Target, a rubrerythrin diiron-binding domain-containing protein from an Anaerolineae bacterium: MELGTFGAILRFALDWEAQVATFYEQAARGSWSEEFRELARGARKRLERLERARREGIAEMILEPIVGLQSDPYWIDTVPHEEELGLLRQALSVEEKGQRFYREAGSKLPIREVARLFEQLAEDNGTRAERVRHLIGGVDPCGKS

Starting design, a 69-residue minibinder: SLKEEVKRLKRLILAALKKLKIAEFPEDFEFIIETMESLMADAVEKDPDMEEFAEEIRREIEKAKKARQ

In silico complex, binder last:
């Protein structure tokens, strides 16, 4: 589906962060429960930042179309994988997709403050992805370091 | 101050209503309405007398919805 307006892009981001928070909250049941709860809290804080941006930017909202952004590459399955390594790989995919989304969307947004926020969120997705990669390294029986 | 914050919220709500009346894309229309509801909830929380203003704005939102039909 095309994300062809400022409203569509912001709505997608808001919904996406809510889904990610729910995913991590549901995933927080096993060996990595504290790590997943922290990632969920982070997603809730990211959601709050987006909500503030929505409310404070409404007077300057752009109504012209924005081209070249599609939602399909960023779809996530929010049902936590039952197997531990599969769950960690799912989480990594979520964070990598988030990073790509915020970089791409941020590059297309004509409002400097929102574009800057999106870039900051993308950088944070990179940090979150590295935390998940570290957990994967701890489960890998090959014992890489 | 709280009084200045409520006045700021009122200005944002009115600015959003102007955009709602000219928004052509359904995604923007719905996004603006959701944002207006959030701003109105905050304004009423800070000043309950804003409830009458919020009801007037909801009537304006309904008029805008009908105009699109």
């Amino acid at each position: 589906m095309e994300l062809g307006t400022f409203g569509a892009i912001l709505r997608f981001a808001l919904d996406w962060e809510a889904q990610v928070a729910t995913f991590y909250e549901q995933a927080a049941r096993g060996s990595w429960s504290e790590e997943f709860r922290e990632l969920a809290r982070g997603a809730r804080k990211r959601l709050e930042r987006l909500e503030r941006a929505r409310r404070e930017g409404i007077a300057e909202m752009i109504l012209e179309p924005i081209v070249g952004l599609q939602s399909d590459p960023y779809w996530i399955d929010t049902v936590p994988h039952e197997e531990e390594l599969g769950l960690l790989r799912q989480a990594l995919s979520v964070e990598e997709k988030g990073q790509r989304f915020y970089r791409e969307a941020g590059s297309k947004l004509p409002i400097r403050e929102v574009a800057r926020l999106f870039e900051q969120l993308a950088e944070d997705n990179g940090t979150r992805a590295e935390r998940v990669r570290h957990l994967i390294g701890g489960v890998d029986p090959c014992g890489k370091s | 101050s709280l009084k200045e914050e409520v006045k700021r919220l009122k200005r944002l709500i009115l600015a959003a209503l102007k955009k709602l009346k000219i928004a052509e894309f359904p995604e923007d229309f719905e996004f603006i309405i959701e944002t207006m509801e959030s701003l109105m909830a905050d304004a009423v929380e800070k000043d309950p007398d804003m409830e009458e203003f919020a009801e007037e704005i909801r009537r304006e939102i309904e008029k805008a919805k009908k105009a699109r039909q």

The site comprised two helical stretches of the target, F6 to R11 and R54 to I58, and loop residues including T5 and A59 to P65. It mixed nonpolar side chains with arginines. The binder's first helix lay against target I58, A59 and the adjoining loop, while its second ran from target T5 to R55. All structures and binding changes described here were computed, with no laboratory measurement. Substitutions always refer to the binder.

The first candidate combined R8K and K19S in the first helix. R8 had grazed target E56, while K19 had rested on target A59 and hydrogen-bonded to the M61 backbone. Given these substitutions, the variant was expected to fall far short of the starting design in binding. No reliable pose emerged. Serine was probably too short to replace the lysine's contacts, although its effect was not isolated.

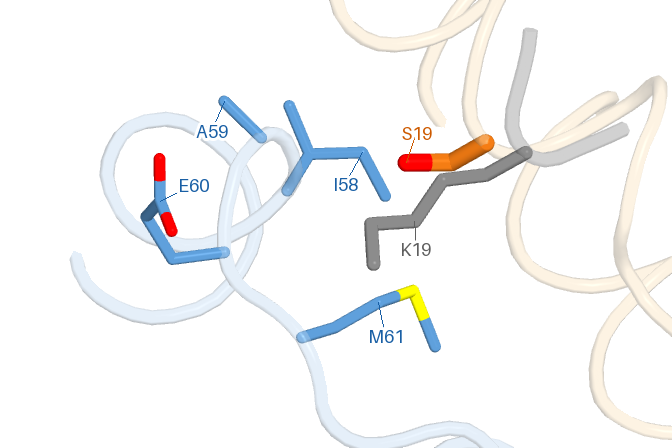
K19S near target I58 to M61, with the old side chain in gray, the new one in orange and target residues in blue. Dashes in these pictures mark polar contacts in a single prediction; the discussion ignores those that don't recur across predictions.

F31Q altered a second-helix ring that had nestled among target F6, G7, L10, R54 and M61. In the model, it appeared to leave the binder much worse at binding. The complex could not be placed with confidence, plausibly because burying a polar amide in this largely nonpolar patch was costly.

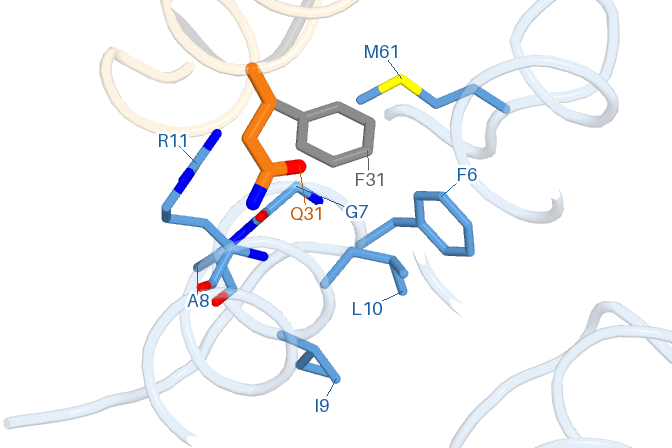
F31Q near target F6 to R11 and M61, with the variant overlaid on the earlier pose.

A16L and D28Y came next. A16 had touched target I58, and D28 had lain against target T5, M61 and L63, hydrogen-bonding to T5 and the G7 backbone. Carrying both, the binder was predicted to be severely impaired, and its position was uncertain. Either larger side chain could have crowded the interface, and tyrosine also removed a carboxylate suited to accepting backbone hydrogen bonds.

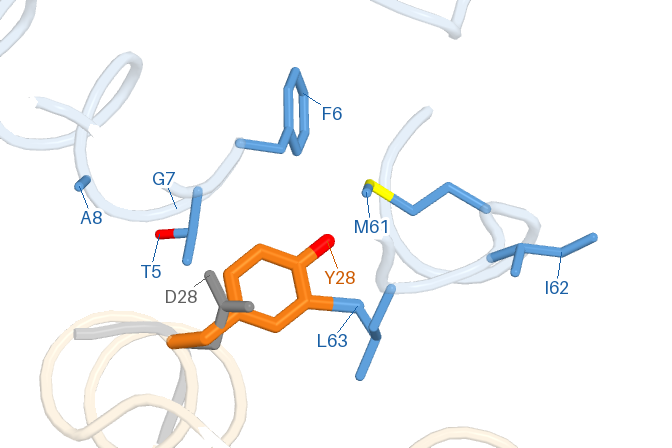
D28Y near target T5 to A8 and M61 to L63.

K19R, F25H and L39A changed the lysine beside the target loop, a phenylalanine resting on target T5 and P65, and a leucine against target R55. The prediction was a far worse binder, with no dependable pose. Reduced nonpolar contact at positions 25 and 39 may have contributed, but the three effects were inseparable.

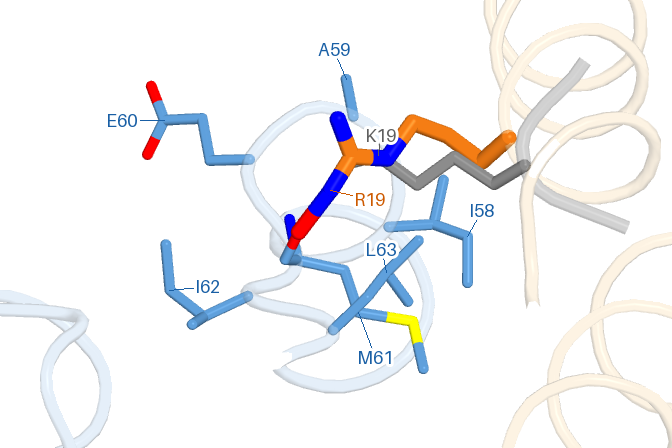
K19R near target I58 to L63.

T35Q replaced a second-helix threonine set among target R54, R55 and I58. With the working design, still the starting sequence, as baseline, it sharply lowered predicted affinity. No convincing complex formed, suggesting that this spot accommodated a compact side chain better than a long polar one.

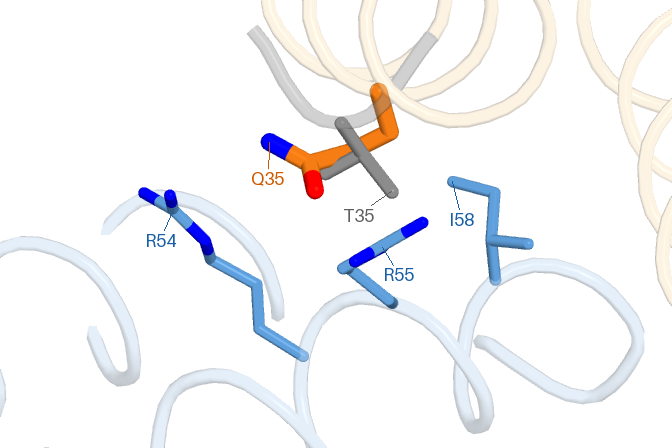
T35Q near target R54, R55 and I58.

I22V and E27I altered residues that had touched target L63 and A8, respectively. Given the pair, the variant was expected to bind less well than the working design. V22 made no consistent contact, and I27 only brushed target I62. Binder K19, L20 and F25 also met I62, while contacts with target T5, A59 and the M61 backbone were lost. The binder seemed to have shifted to a less favorable position.

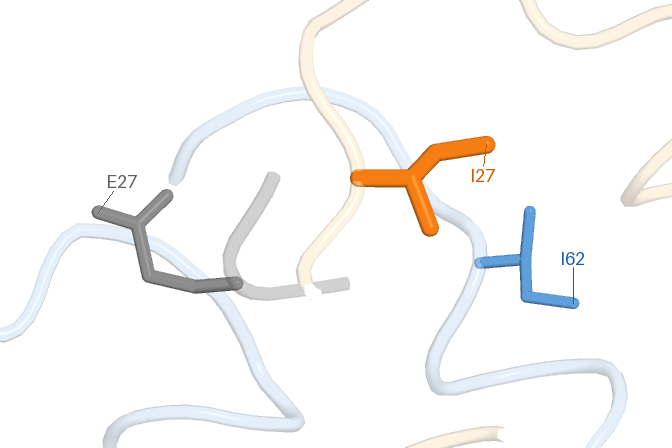
E27I near target I62, with the old binder overlaid on the new pose.

E27D, F31L and D42N all fell in the second helix, where E27 had touched target A8, F31 had filled the nonpolar patch and D42 had formed a salt bridge with target R55. Together they appeared to leave the modelled binder worse at binding. L31 kept all the ring's partners and D27 added target G7, but N42 disengaged and binder D28 lost target T5. Losing the salt bridge was a plausible cause.

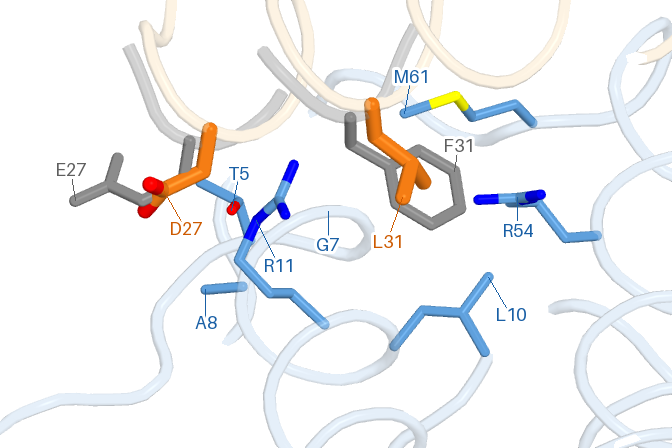
F31L and E27D near target T5, G7, A8, L10, R11, R54 and M61.

L9F and L12W were combined with D28Y. L9 had skimmed target R55, L12 had leaned on target I58, and D28 had hydrogen-bonded to target T5 and G7. Carrying the three aromatics, the binder was greatly impaired in computed binding and had no settled pose. The added bulk may have kept the helices from seating.

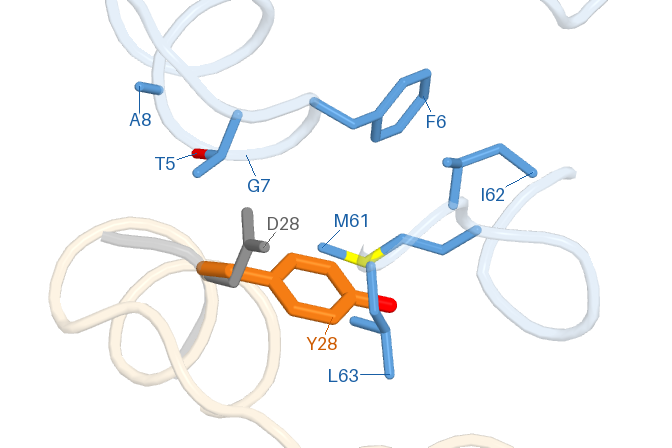
D28Y near target T5 to A8 and M61 to L63, with the variant overlaid on the earlier pose.

D28H and I32L changed that same aspartate and an isoleucine against target M61. The model indicated a worse binder. H28 retained the nonpolar contacts but exchanged both hydrogen bonds for one to the target F6 backbone. L32 additionally reached target I58, binder K19 gained a bond to the target A59 backbone, and binder E27 left target A8. The new contacts apparently did not compensate for those lost.

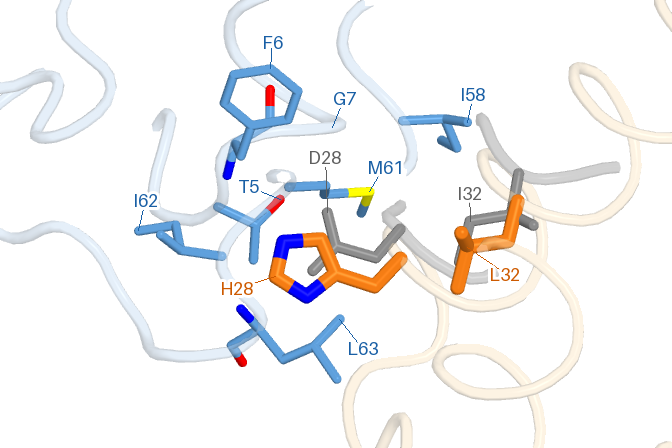
D28H and I32L near target T5 to G7, I58 and M61 to L63.

K19F and L39F put rings in place of the lysine bonded to the target M61 backbone and the leucine against target R55. Relative to the working design, they lowered expected affinity steeply, leaving the pose unresolved. A phenylalanine side chain could not donate the lysine's hydrogen bond, and either ring may have fitted poorly.

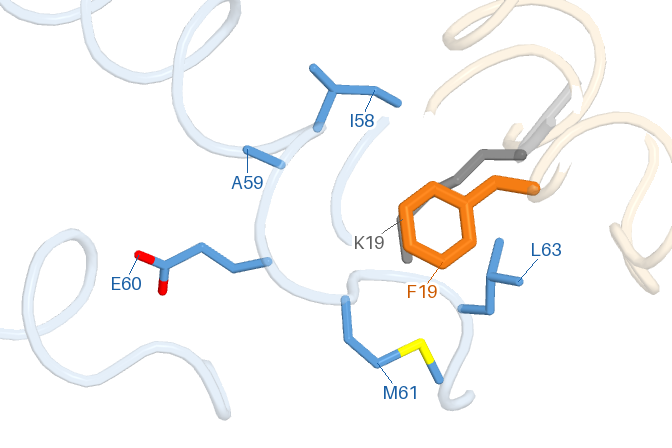
K19F near target I58 to M61 and L63.

R11Y replaced a first-helix arginine of the binder that had no lasting contact with the target. Given this substitution, the variant was expected to surpass the working design in binding, and it was carried forward. Y11 lightly touched target A59, while binder S38 no longer packed against target R55. So small a contact hardly explained the gain, but removing a positive charge near an arginine-rich site may have helped.

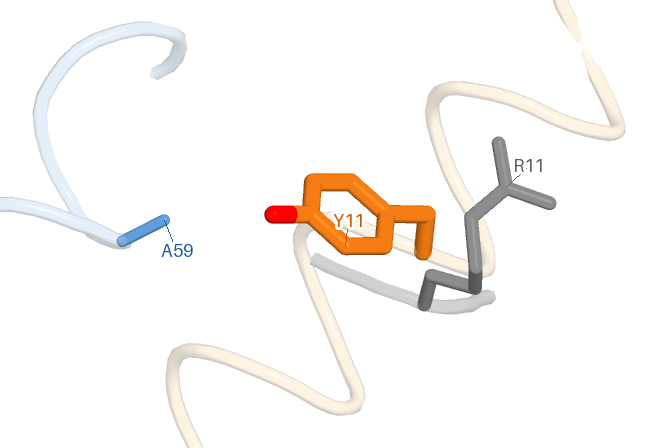
R11Y near target A59.

L12F, K19I and F25Y were then made in the new working design. L12 had contacted target I58, K19 the target M61 backbone, and F25 target T5 and P65. In the model, the set appeared to leave the binder far weaker, with no trustworthy pose. Loss of the lysine's hydrogen bond and crowding by the new ring at position 12 were both possible explanations.

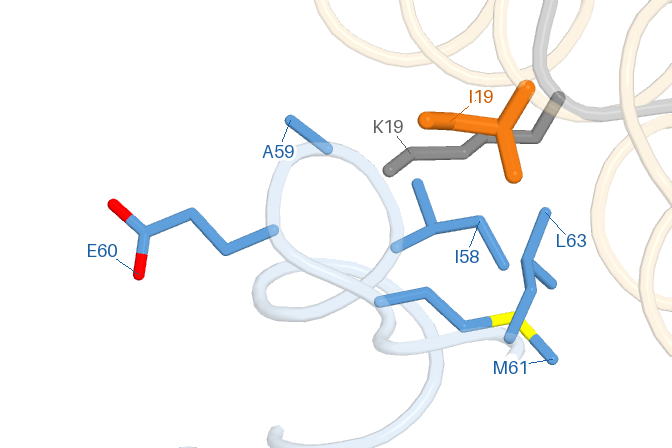
K19I near target I58 to M61 and L63.

A16L was next tested alone, at the alanine facing target I58. Carrying it, the binder was heavily impaired in predicted binding and could not be positioned reliably. The helix probably approached I58 too closely to admit leucine. This substitution might therefore have sufficed to explain the earlier result for A16L with D28Y.

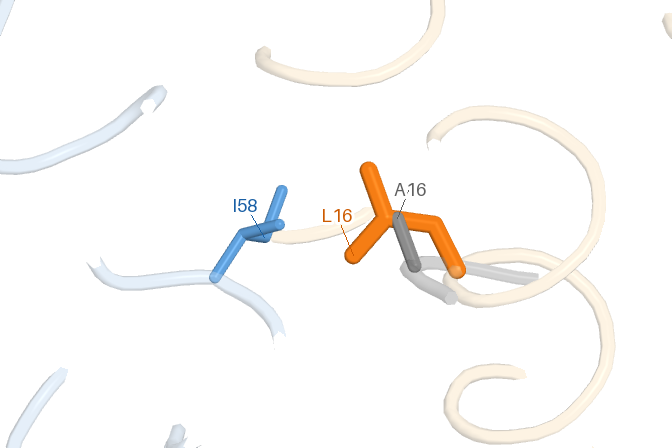
A16L near target I58.

F31L and S38D changed the ring in the nonpolar patch and a serine then hydrogen-bonded to target R55. The prediction was a better binder, and both substitutions entered the working design. D38 formed salt bridges with target R54 and R55, and L31 kept the patch contacts except M61. Binder E27 gained target G7, whereas binder D28 lost target T5, and D42 kept its salt bridge to R55 but packed less closely. Charge pairing was the likeliest source of the gain, though neither substitution was tested alone.

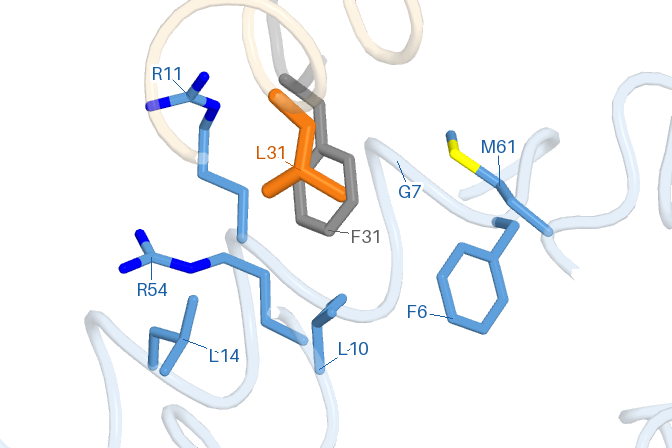
F31L near target F6, G7, L10, R11, L14, R54 and M61.

A16G, F25H and L31F altered the alanine against target I58, the ring on target T5 and P65, and the new leucine in the patch. Against the working design, they lowered computed affinity. G16 scarcely reached I58, H25 lost P65 and F31 regained target M61. Binder R8 paired with target E56 and D28 recovered target T5, but K19 lost target L63 and E27 lost target G7 and A8. Weaker packing around the binder's loop may have outweighed the additions.

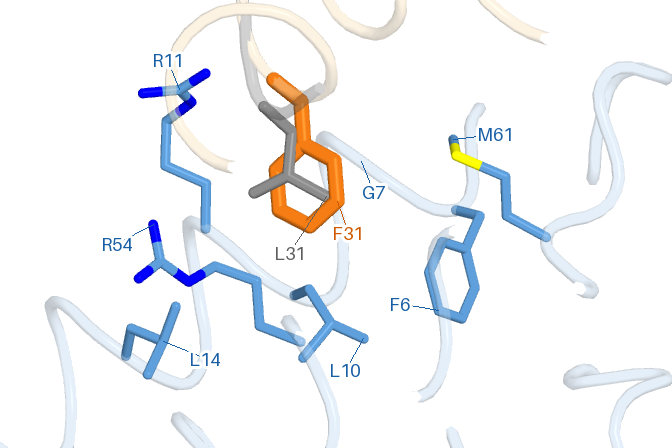
L31F near target F6, G7, L10, R11, L14, R54 and M61.

A16G was also combined with E24K and P26D. A16 had touched target I58, while E24 in the loop and P26 at the start of the second helix had made no persistent target contact. Given these three, the variant was expected to outperform the working design in binding, and all were retained. K24 and D26 stayed clear of the target, G16 only grazed I58, and binder I32 lost a contact with I58. The contacts did not explain the gain, although aspartate can stabilize the start of a helix.

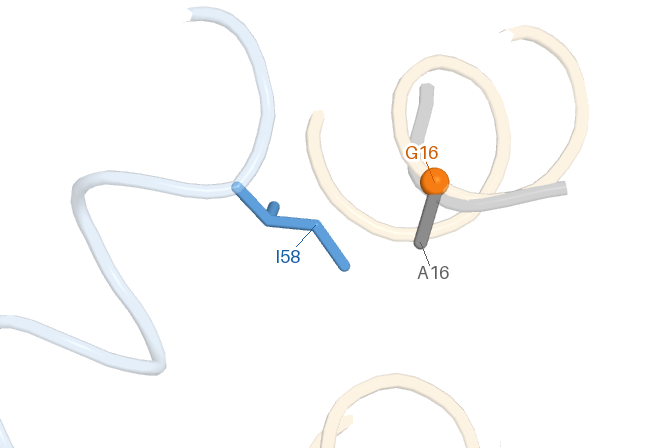
A16G near target I58.

This last candidate was the best overall. It carried R11Y, A16G, E24K, P26D, F31L and S38D, had a confidently modelled interface, and was predicted to bind far better than the starting design.

Final design: SLKEEVKRLKYLILAGLKKLKIAKFDEDFELIIETMEDLMADAVEKDPDMEEFAEEIRREIEKAKKARQ

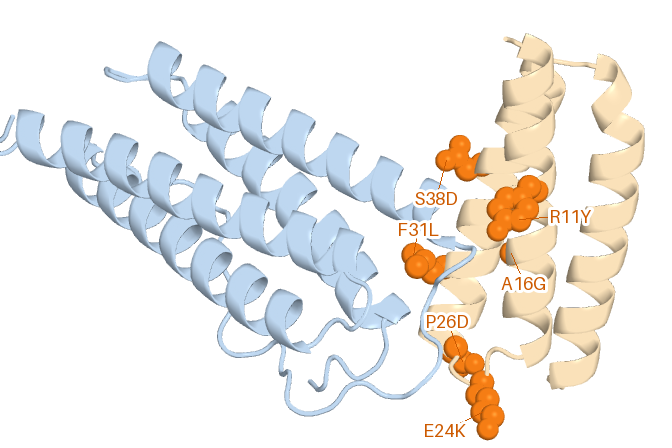
The final complex, with the target in pale blue, the binder in pale orange and side chains that differ from the start as orange spheres.

Taken together, the predictions favored a nonpolar center with acidic side chains facing the target's arginines. Binder position 31 suited leucine or phenylalanine against target F6, G7 and L10. Near target I58, the preference was for alanine or glycine at binder position 16 and compact threonine at 35. Binder E34, D38 and D42 paired with target R11, R54 and R55, and tyrosine was preferred to arginine at binder position 11.

The best design also kept K19 and D28 for hydrogen bonds to the target backbone at M61 and G7, and L12, I22, F25, I32 and L39 for packing. Every candidate that replaced one of these fared worse, but always with several substitutions at once, so their individual importance remained uncertain. The clearest things to avoid, on these predictions, were a bulky residue such as leucine at position 16 and a polar glutamine at 31 or 35.